# Reading a minibinder's interface with adenylyl-sulfate kinase

The binder covers a patch of adenylyl-sulfate kinase from Crocinitomix, where a helical face carrying both greasy and charged side chains adjoins a short strand and several loops.

Target sequence: MNSIEAKVFWFTGLSGAGKTTIATNIGSTFKENYNYTFNLLDGDILRVGLCGDLGFSVEDRKENIRRVAEVAKLFLNRNISSLCTFISPTNEIRDLAKAIIGEKNFVEIYINTPLTICENRDTKGLYKKVRAGEIKNFTGIDAVYESPISPDYILNCYDNTVQDSLDEINSFIALKLKLPVNGDQ

Starting binder, 63 residues: QLTEEEYEYYYEFFKDEASKYLSDKTAKAFALFLVNQMDNGAFENWTEDDWKDFAEALIKIFR

The two are predicted to dock like this:
């Protein structure tokens, strides 16, 4: 197989938007269809490990993103693509990640799931705790989430079936990696 | 795929290297992260020297 130029696929969106679930599905699909493996850098996993010393202050959130972007860059420089699943709530911190990784190789994917849907899903039980006052400065409720200005891709789960949305984003990523898309050889 | 013996060997190797520069808690997290990456098929062609170079670069991010 020719060397595929690696990219960093940076997923942004609210807690419960589906970032990790979608990234995991992409990983499985690409392994099955292309024998291609991504590195997954997940915000929740890193917060109990490599970033476990960081809190949720502005400074700590920025340092968290700096570390993750540098780790993704290390993989990128060794031609390994990463799927980065982080809320990354502000344009400033996403711009920091882009600056570290490099604009050419940074692919911003906005998982546009509205707050009401994220809260109804409440997959981690966090929204319940936020509404009970047990968690403060929660993105989307009492901390701001800034929608990306010019994302490379926007996933809107409302317009399509779940499978149609997955097929579309998988085709987008395959094109970015210059891999064959459905109906191609 | 690492055997159980290889997993333990590399975990201790990465932890010991990281402990020179990082707290014990951070060094353990570093080692666990690295050894779990070694089982990823994307690294099938990496030599031991590739892993050592990557580990050194990763330590610098956290210093």
């Amino acid at each position: 197989m020719n060397s595929i130029e690696a990219k960093v696929f940076w997923f942004t969106g609210l807690s419960g938007a589906g970032k990790t679930t979608i990234a995991t599905n992409i990983g499985s699909t690409f392994k099955e269809n292309y024998n291609y493996t991504f590195n997954l850098l997940d915000g929740d996993i890193l917060r109990v490990g490599l970033c476990g010393d960081l809190g949720f202050s502005v400074e700590d959130r920025k340092e968290n993103i700096r570390r993750v972007a540098e780790v993704a860059k290390l993989f990128l420089n060794r031609n390994i693509s990463s799927l980065c699943t982080f809320i990354s709530p502000t344009n400033e911190i996403r711009d920091l990640a882009k600056a570290i990784i490099g604009e050419k190789n940074f692919v911003e994917i906005y998982i546009n799931t509205p707050l009401t849907i994220c809260e109804n899903r409440d997959t981690k039980g966090l929204y319940k705790k936020v509404r009970a006052g047990e968690i403060k400065n929660f993105t989307g409720i009492d901390a701001v989430y800034e929608s990306p200005i010019s994302p490379d891709y926007i996933l809107n789960c409302y317009d399509n079936t779940v499978q149609d949305s997955l097929d579309e984003i998988n085709s987008f990523i395959a094109l970015k990696l210059k891999l064959p898309v459905n109906g191609d050889q | 795929q690492l055997t159980e013996e290889e997993y333990e060997y590399y975990y201790e190797f990465f932890k010991d290297e990281a402990s020179k520069y990082l707290s014990d808690k951070t060094a353990k997290a570093f080692a666990l992260f690295l050894v779990n990456q070694m089982d990823n098929g994307a690294f099938e062609n990496w030599t031991e020297d590739d892993w050592k170079d990557f580990a050194e670069a990763l330590i610098k991010i956290f210093r």

Every structure and binding effect described here comes from computation rather than measurement. Substitutions are always in the binder, and each trial builds on the current lead, initially the starting design.

## Helix 3 and the loop before it

Trial 1. Binder Asn40 hydrogen-bonds to the backbone of target Phe38, Phe54 rests on target Leu74, Phe75 and Arg78, and Phe62 meets target Leu50 and Arg67. Would Asn40→Ser + Phe54→Met + Phe62→Met outcompete the current lead?

Prediction: no, plausibly it would lose. Ser40 has no steady contact, and each methionine lets go of its target arginine. Flat rings may suit arginine better, but blame cannot be apportioned.

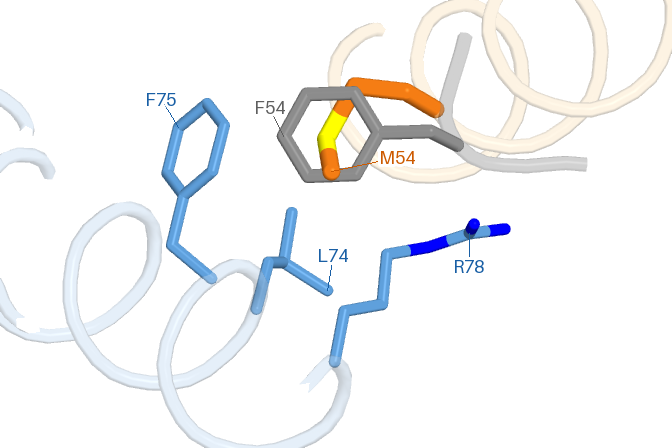
Phe54→Met beside target Leu74, Phe75 and Arg78, with the old side chain gray, the new one orange and target residues blue. Here and below, any dashes link polar atoms that lie close in one sampled model; some don't hold up in repeat predictions, and the text doesn't count them.

Trial 2. Consider that ring on target Leu74, Phe75 and Arg78 by itself. Does Phe54→Tyr make a better, worse or equivalent binder?

Prediction: a worse binder. Tyrosine keeps the target's Leu74 and Phe75 but loses Arg78. Its hydroxyl may be awkward to accommodate in this greasy spot.

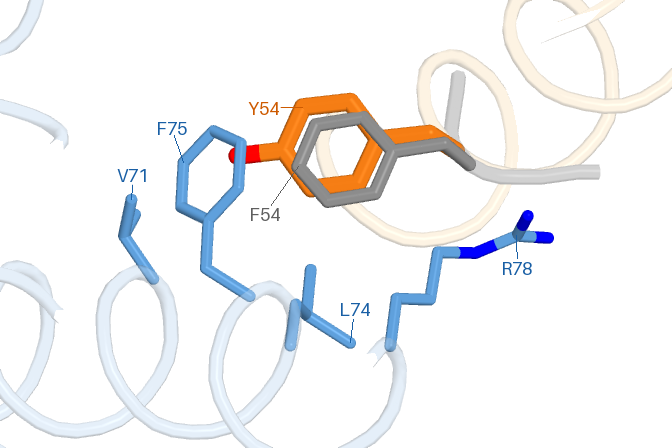
Phe54→Tyr with target Val71, Leu74, Phe75 and Arg78.

Trial 3. Near binder Phe54, Ala57 touches target Leu74, while Ile61 lies across target Arg67, Glu70, Val71 and Leu74 and makes a backbone hydrogen bond with Arg66. Does Phe54→Leu + Ala57→Arg + Ile61→Leu strengthen, weaken or preserve binding?

Prediction: weakens it, by this estimate. Leu54 misses target Arg78, Arg57 still touches target Leu74, and Leu61 retains only target Glu70. The lost packing probably outweighs a new salt bridge from binder Asp53 to target Arg78.

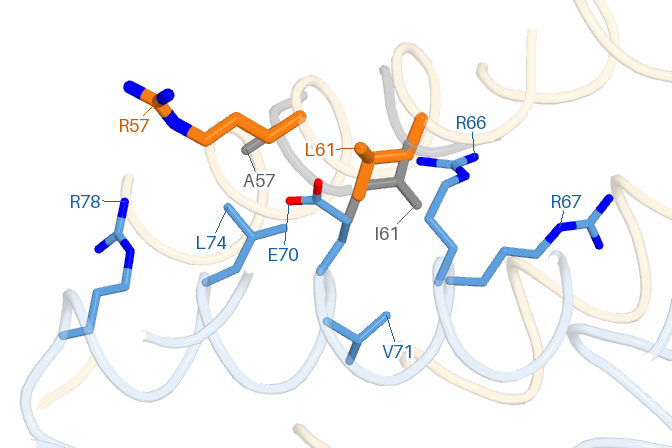
Ile61→Leu and Ala57→Arg with target Arg66, Arg67, Glu70, Val71, Leu74 and Arg78.

Trial 4. Binder Asn40 holds the backbone of target Phe38, Phe43 covers target Phe75 and Ile80, and Phe62 sits on target Leu50 and Arg67. Does Asn40→Met + Phe43→Asp + Phe62→Gln outperform the current lead?

Prediction: no, it underperforms. Met40 settles against target Asn39 and Leu40, but Asp43 and Gln62 only graze the surface. Lost hydrophobic contact is a possible cause, though no single substitution is isolated.

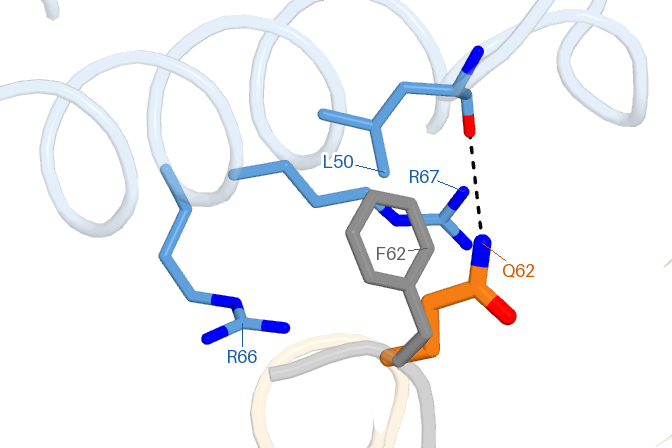
Phe62→Gln with target Leu50, Arg66 and Arg67.

Trial 5. Binder Leu58 nestles against target Val71 and Leu74, while Phe43 and Phe54 share target Phe75. Which way does binding move with Phe43→Met + Phe54→Tyr + Leu58→Tyr?

Prediction: sharply downward. No reliable bound arrangement emerges, so there are no contacts to read. Tyr54 is already unfavorable alone, and a ring at position 58 may add crowding.

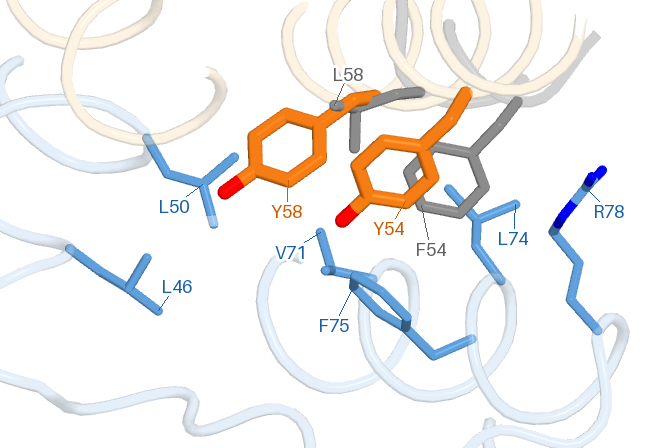
Phe54→Tyr and Leu58→Tyr with target Leu46, Leu50, Val71, Leu74, Phe75 and Arg78.

## Along helices 2 and 3

Trial 6. Binder Lys25 and Glu56 have no steady target partners, and Ala57 touches target Leu74. Would Lys25→Gln + Glu56→Lys + Ala57→Glu beat the current lead?

Prediction: yes, plausibly it would, and all three are carried forward. Gln25 and Lys56 stay unengaged, and Glu57 still touches target Leu74, so the contacts leave the gain unexplained. The rearranged charges might help near target Arg78.

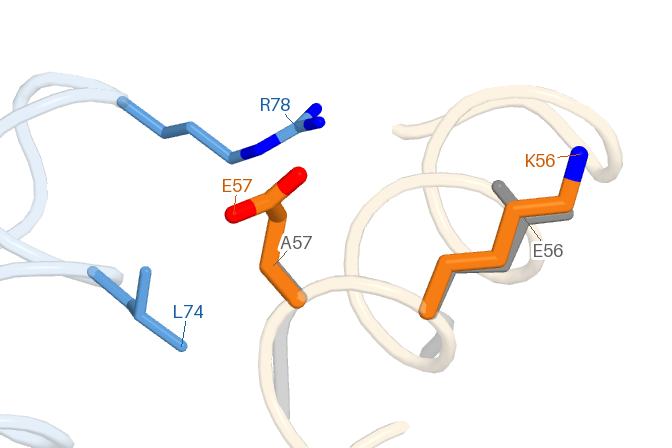
Ala57→Glu and Glu56→Lys with target Leu74 and Arg78.

Trial 7. Binder Phe33, on helix 2, spans target Leu41, Leu50 and Phe75. Is the Phe33→Ile variant better, worse or equivalent?

Prediction: a far worse binder. Isoleucine keeps the target's Leu50 and Phe75 but loses Leu41, and neighboring binder residues find new partners. The shorter, branched side chain probably cannot fill the hollow, although it is hydrophobic too.

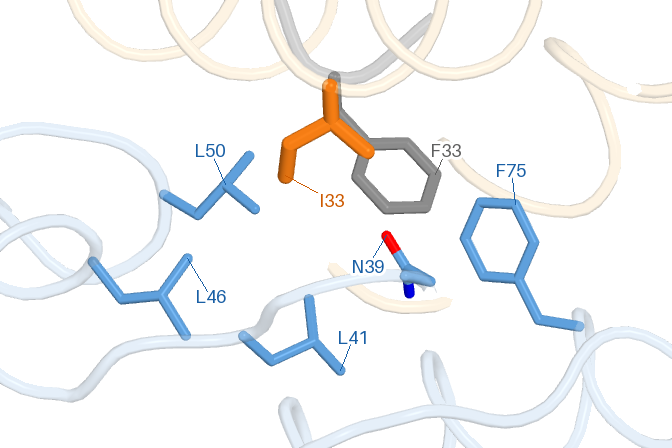
Phe33→Ile, with the old binder laid onto the new pose, among target Asn39, Leu41, Leu46, Leu50 and Phe75.

Trial 8. Binder Glu57 leans on target Leu74. Does Glu57→Trp strengthen, weaken or preserve binding?

Prediction: weakens it greatly, by this estimate. Tryptophan touches the same leucine, and binder Asp53 gains a salt bridge to target Arg78. The contacts do not explain the drop, though so large a ring may fit poorly here.

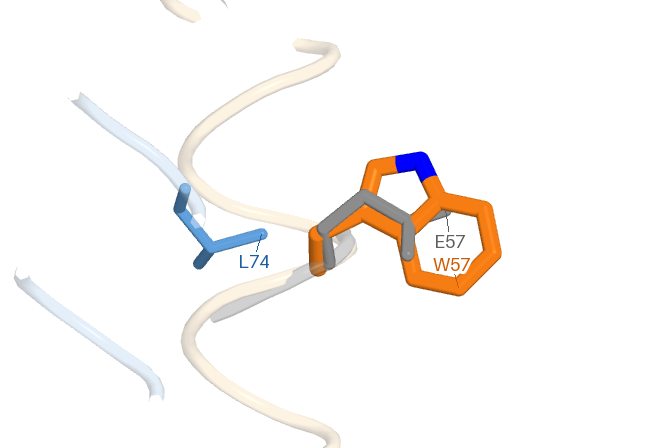
Glu57→Trp against target Leu74.

Trial 9. Binder Ala29 sits on target Gly49, Ala42 on target Thr37, and Ile61 across target Arg67, Glu70, Val71 and Leu74. Does Ala29→Ile + Ala42→Gln + Ile61→Glu outperform the current lead?

Prediction: no, it underperforms badly. Ile29 moves onto target Leu50 and Asp53, while Gln42 keeps its partner. Glu61 preserves the backbone bond with target Arg66 but sheds most of the packing and lies against target Glu70. Repulsion between the glutamates plausibly contributes.

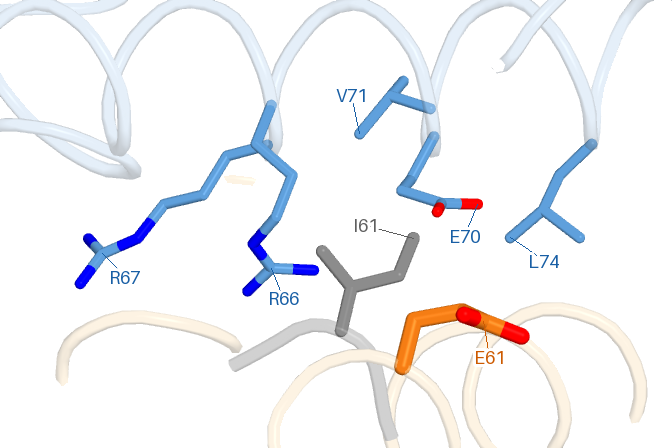
Ile61→Glu with target Arg66, Arg67, Glu70, Val71 and Leu74.

## The loop and its flanking helices

Trial 10. In the binder's loop, Trp46 covers target Phe75, Arg78 and Ile80. Which direction does binding take with Trp46→Gly?

Prediction: downward. Glycine makes no steady contact, and binder Ala42 slips off target Thr37. Binder Phe43 now reaches target Arg78, but apparently cannot make up for the missing broad ring.

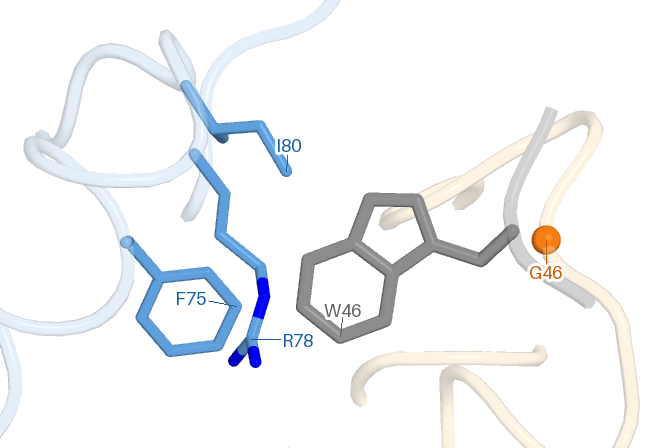
Trp46→Gly with target Phe75, Arg78 and Ile80.

Trial 11. Binder Ala29 meets target Gly49, Asn40 now only brushes target Thr37, Phe38 and Asn39, and Phe62 rests on target Leu50, Arg67 and Val71. Would Ala29→Thr + Asn40→His + Phe62→Arg outcompete the current lead?

Prediction: no, plausibly it would lose by a wide margin. Thr29 keeps its partner and His40 hardly engages. Arg62 forms a salt bridge with target Asp53, but abandons the hydrophobic patch and nears the like charge of target Arg67, probably a poor exchange.

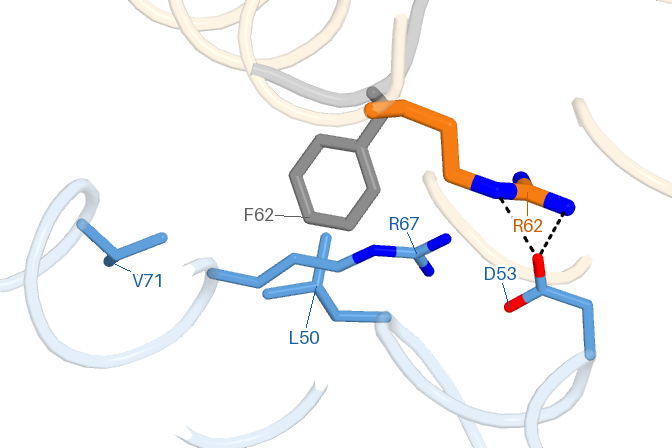
Phe62→Arg with target Leu50, Asp53, Arg67 and Val71.

Trial 12. Binder Gln37, on helix 2, lies against target Phe75. Does Gln37→Lys give a better, worse or equivalent binder?

Prediction: a better binder, which becomes the current lead. Lysine hydrogen-bonds to target Asn39 and the backbone of target Leu40. Its long reach and terminal amine seem well suited to the strand's exposed oxygens.

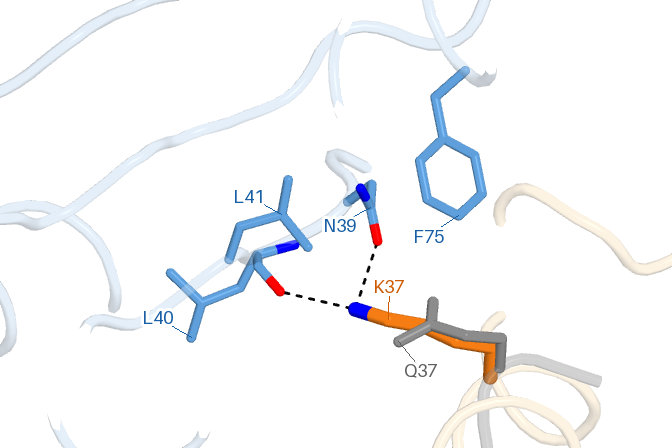
Gln37→Lys with target Asn39, Leu40, Leu41 and Phe75.

Trial 13. Binder Phe30 grazes target Leu50, Asn40 skims target Thr37 and Phe38, and Phe43 presses on target Asn39, Phe75 and Ile80. Does Phe30→Val + Asn40→Asp + Phe43→Thr strengthen, weaken or preserve binding?

Prediction: strengthens it, by this estimate, and all three are kept. Each new side chain makes only glancing contact, but binder Phe33 gains target Val71 and binder Lys37 gains target Phe75. Binder Leu58 and Phe62 both leave that valine. Less bulk may let helix 2 seat better, though no one substitution earns the credit.

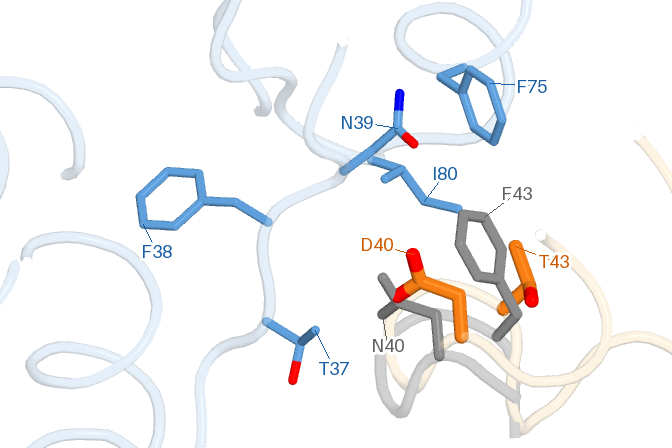
Phe43→Thr and Asn40→Asp with target Thr37, Phe38, Asn39, Phe75 and Ile80.

Trial 14. Binder Val30 grazes target Leu50, Trp46 covers target Phe75, Arg78 and Ile80, and Phe62 meets target Leu50 and Arg67. Does Val30→Phe + Trp46→Tyr + Phe62→Ala outperform the current lead?

Prediction: no, it falls far short. Tyr46 misses target Phe75, and Ala62 merely brushes target Arg66. Phe30 takes over the target's Leu50 and Arg67, while binder Ala29 leaves target Gly49. Shrinking two contact rings probably costs more than the new ring returns.

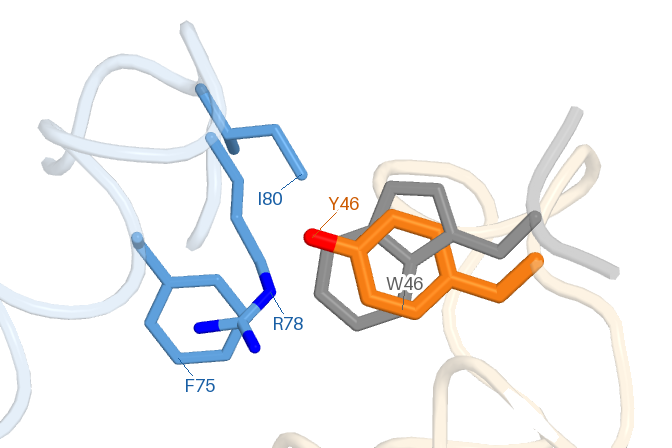
Trp46→Tyr with target Phe75, Arg78 and Ile80.

Trial 15. Binder Gly41 just skims target Thr37. Which way does binding move with Gly41→Thr?

Prediction: nowhere; it stays about flat, so glycine remains. Threonine adds a hydrogen bond to target Thr37, but at the interface's edge this may do little more than replace a bond to water.

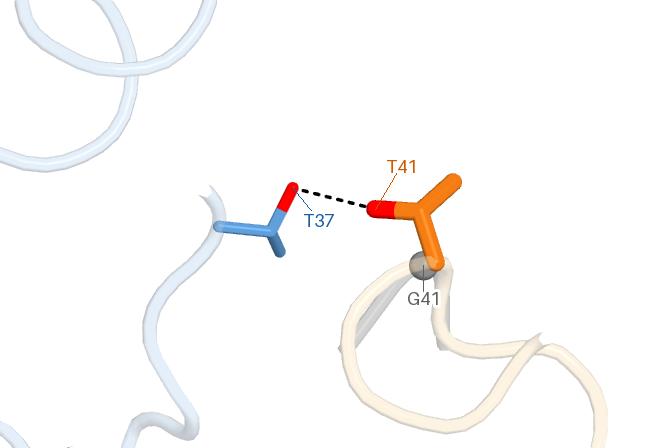
Gly41→Thr beside target Thr37.

## What the target asks of a binder

The best design combines trials 6, 12 and 13. It is predicted to bind far better than the start, with a confidently modelled interface.

Final binder: QLTEEEYEYYYEFFKDEASKYLSDQTAKAVALFLVNKMDDGATENWTEDDWKDFAKELIKIFR

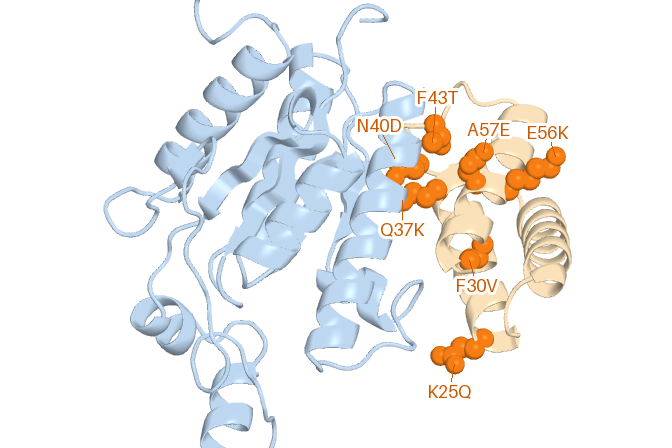
The final complex, with the target pale blue, the binder pale orange and side chains that differ from the start as orange spheres.

The predictions favor hydrophobic side chains fitted to the surface around target Leu50, Val71, Leu74 and Phe75. Single substitutions support keeping binder Phe33 in the central hollow, and Phe54 and Trp46 against target Phe75 and Arg78. They also favor binder Lys37, which donates hydrogen bonds to the target's strand.

Grouped substitutions suggest, less firmly, keeping binder Ala29 small, Leu58 and Ile61 aliphatic, and Phe62 aromatic, while positions 30 and 43 can do without rings. Changes to avoid include tryptophan at binder position 57 and, probably, an acid facing target Glu70 or a base beside target Arg67. In these models, an extra salt bridge or edge hydrogen bond is no guarantee of tighter binding, least of all when packing is given up for it.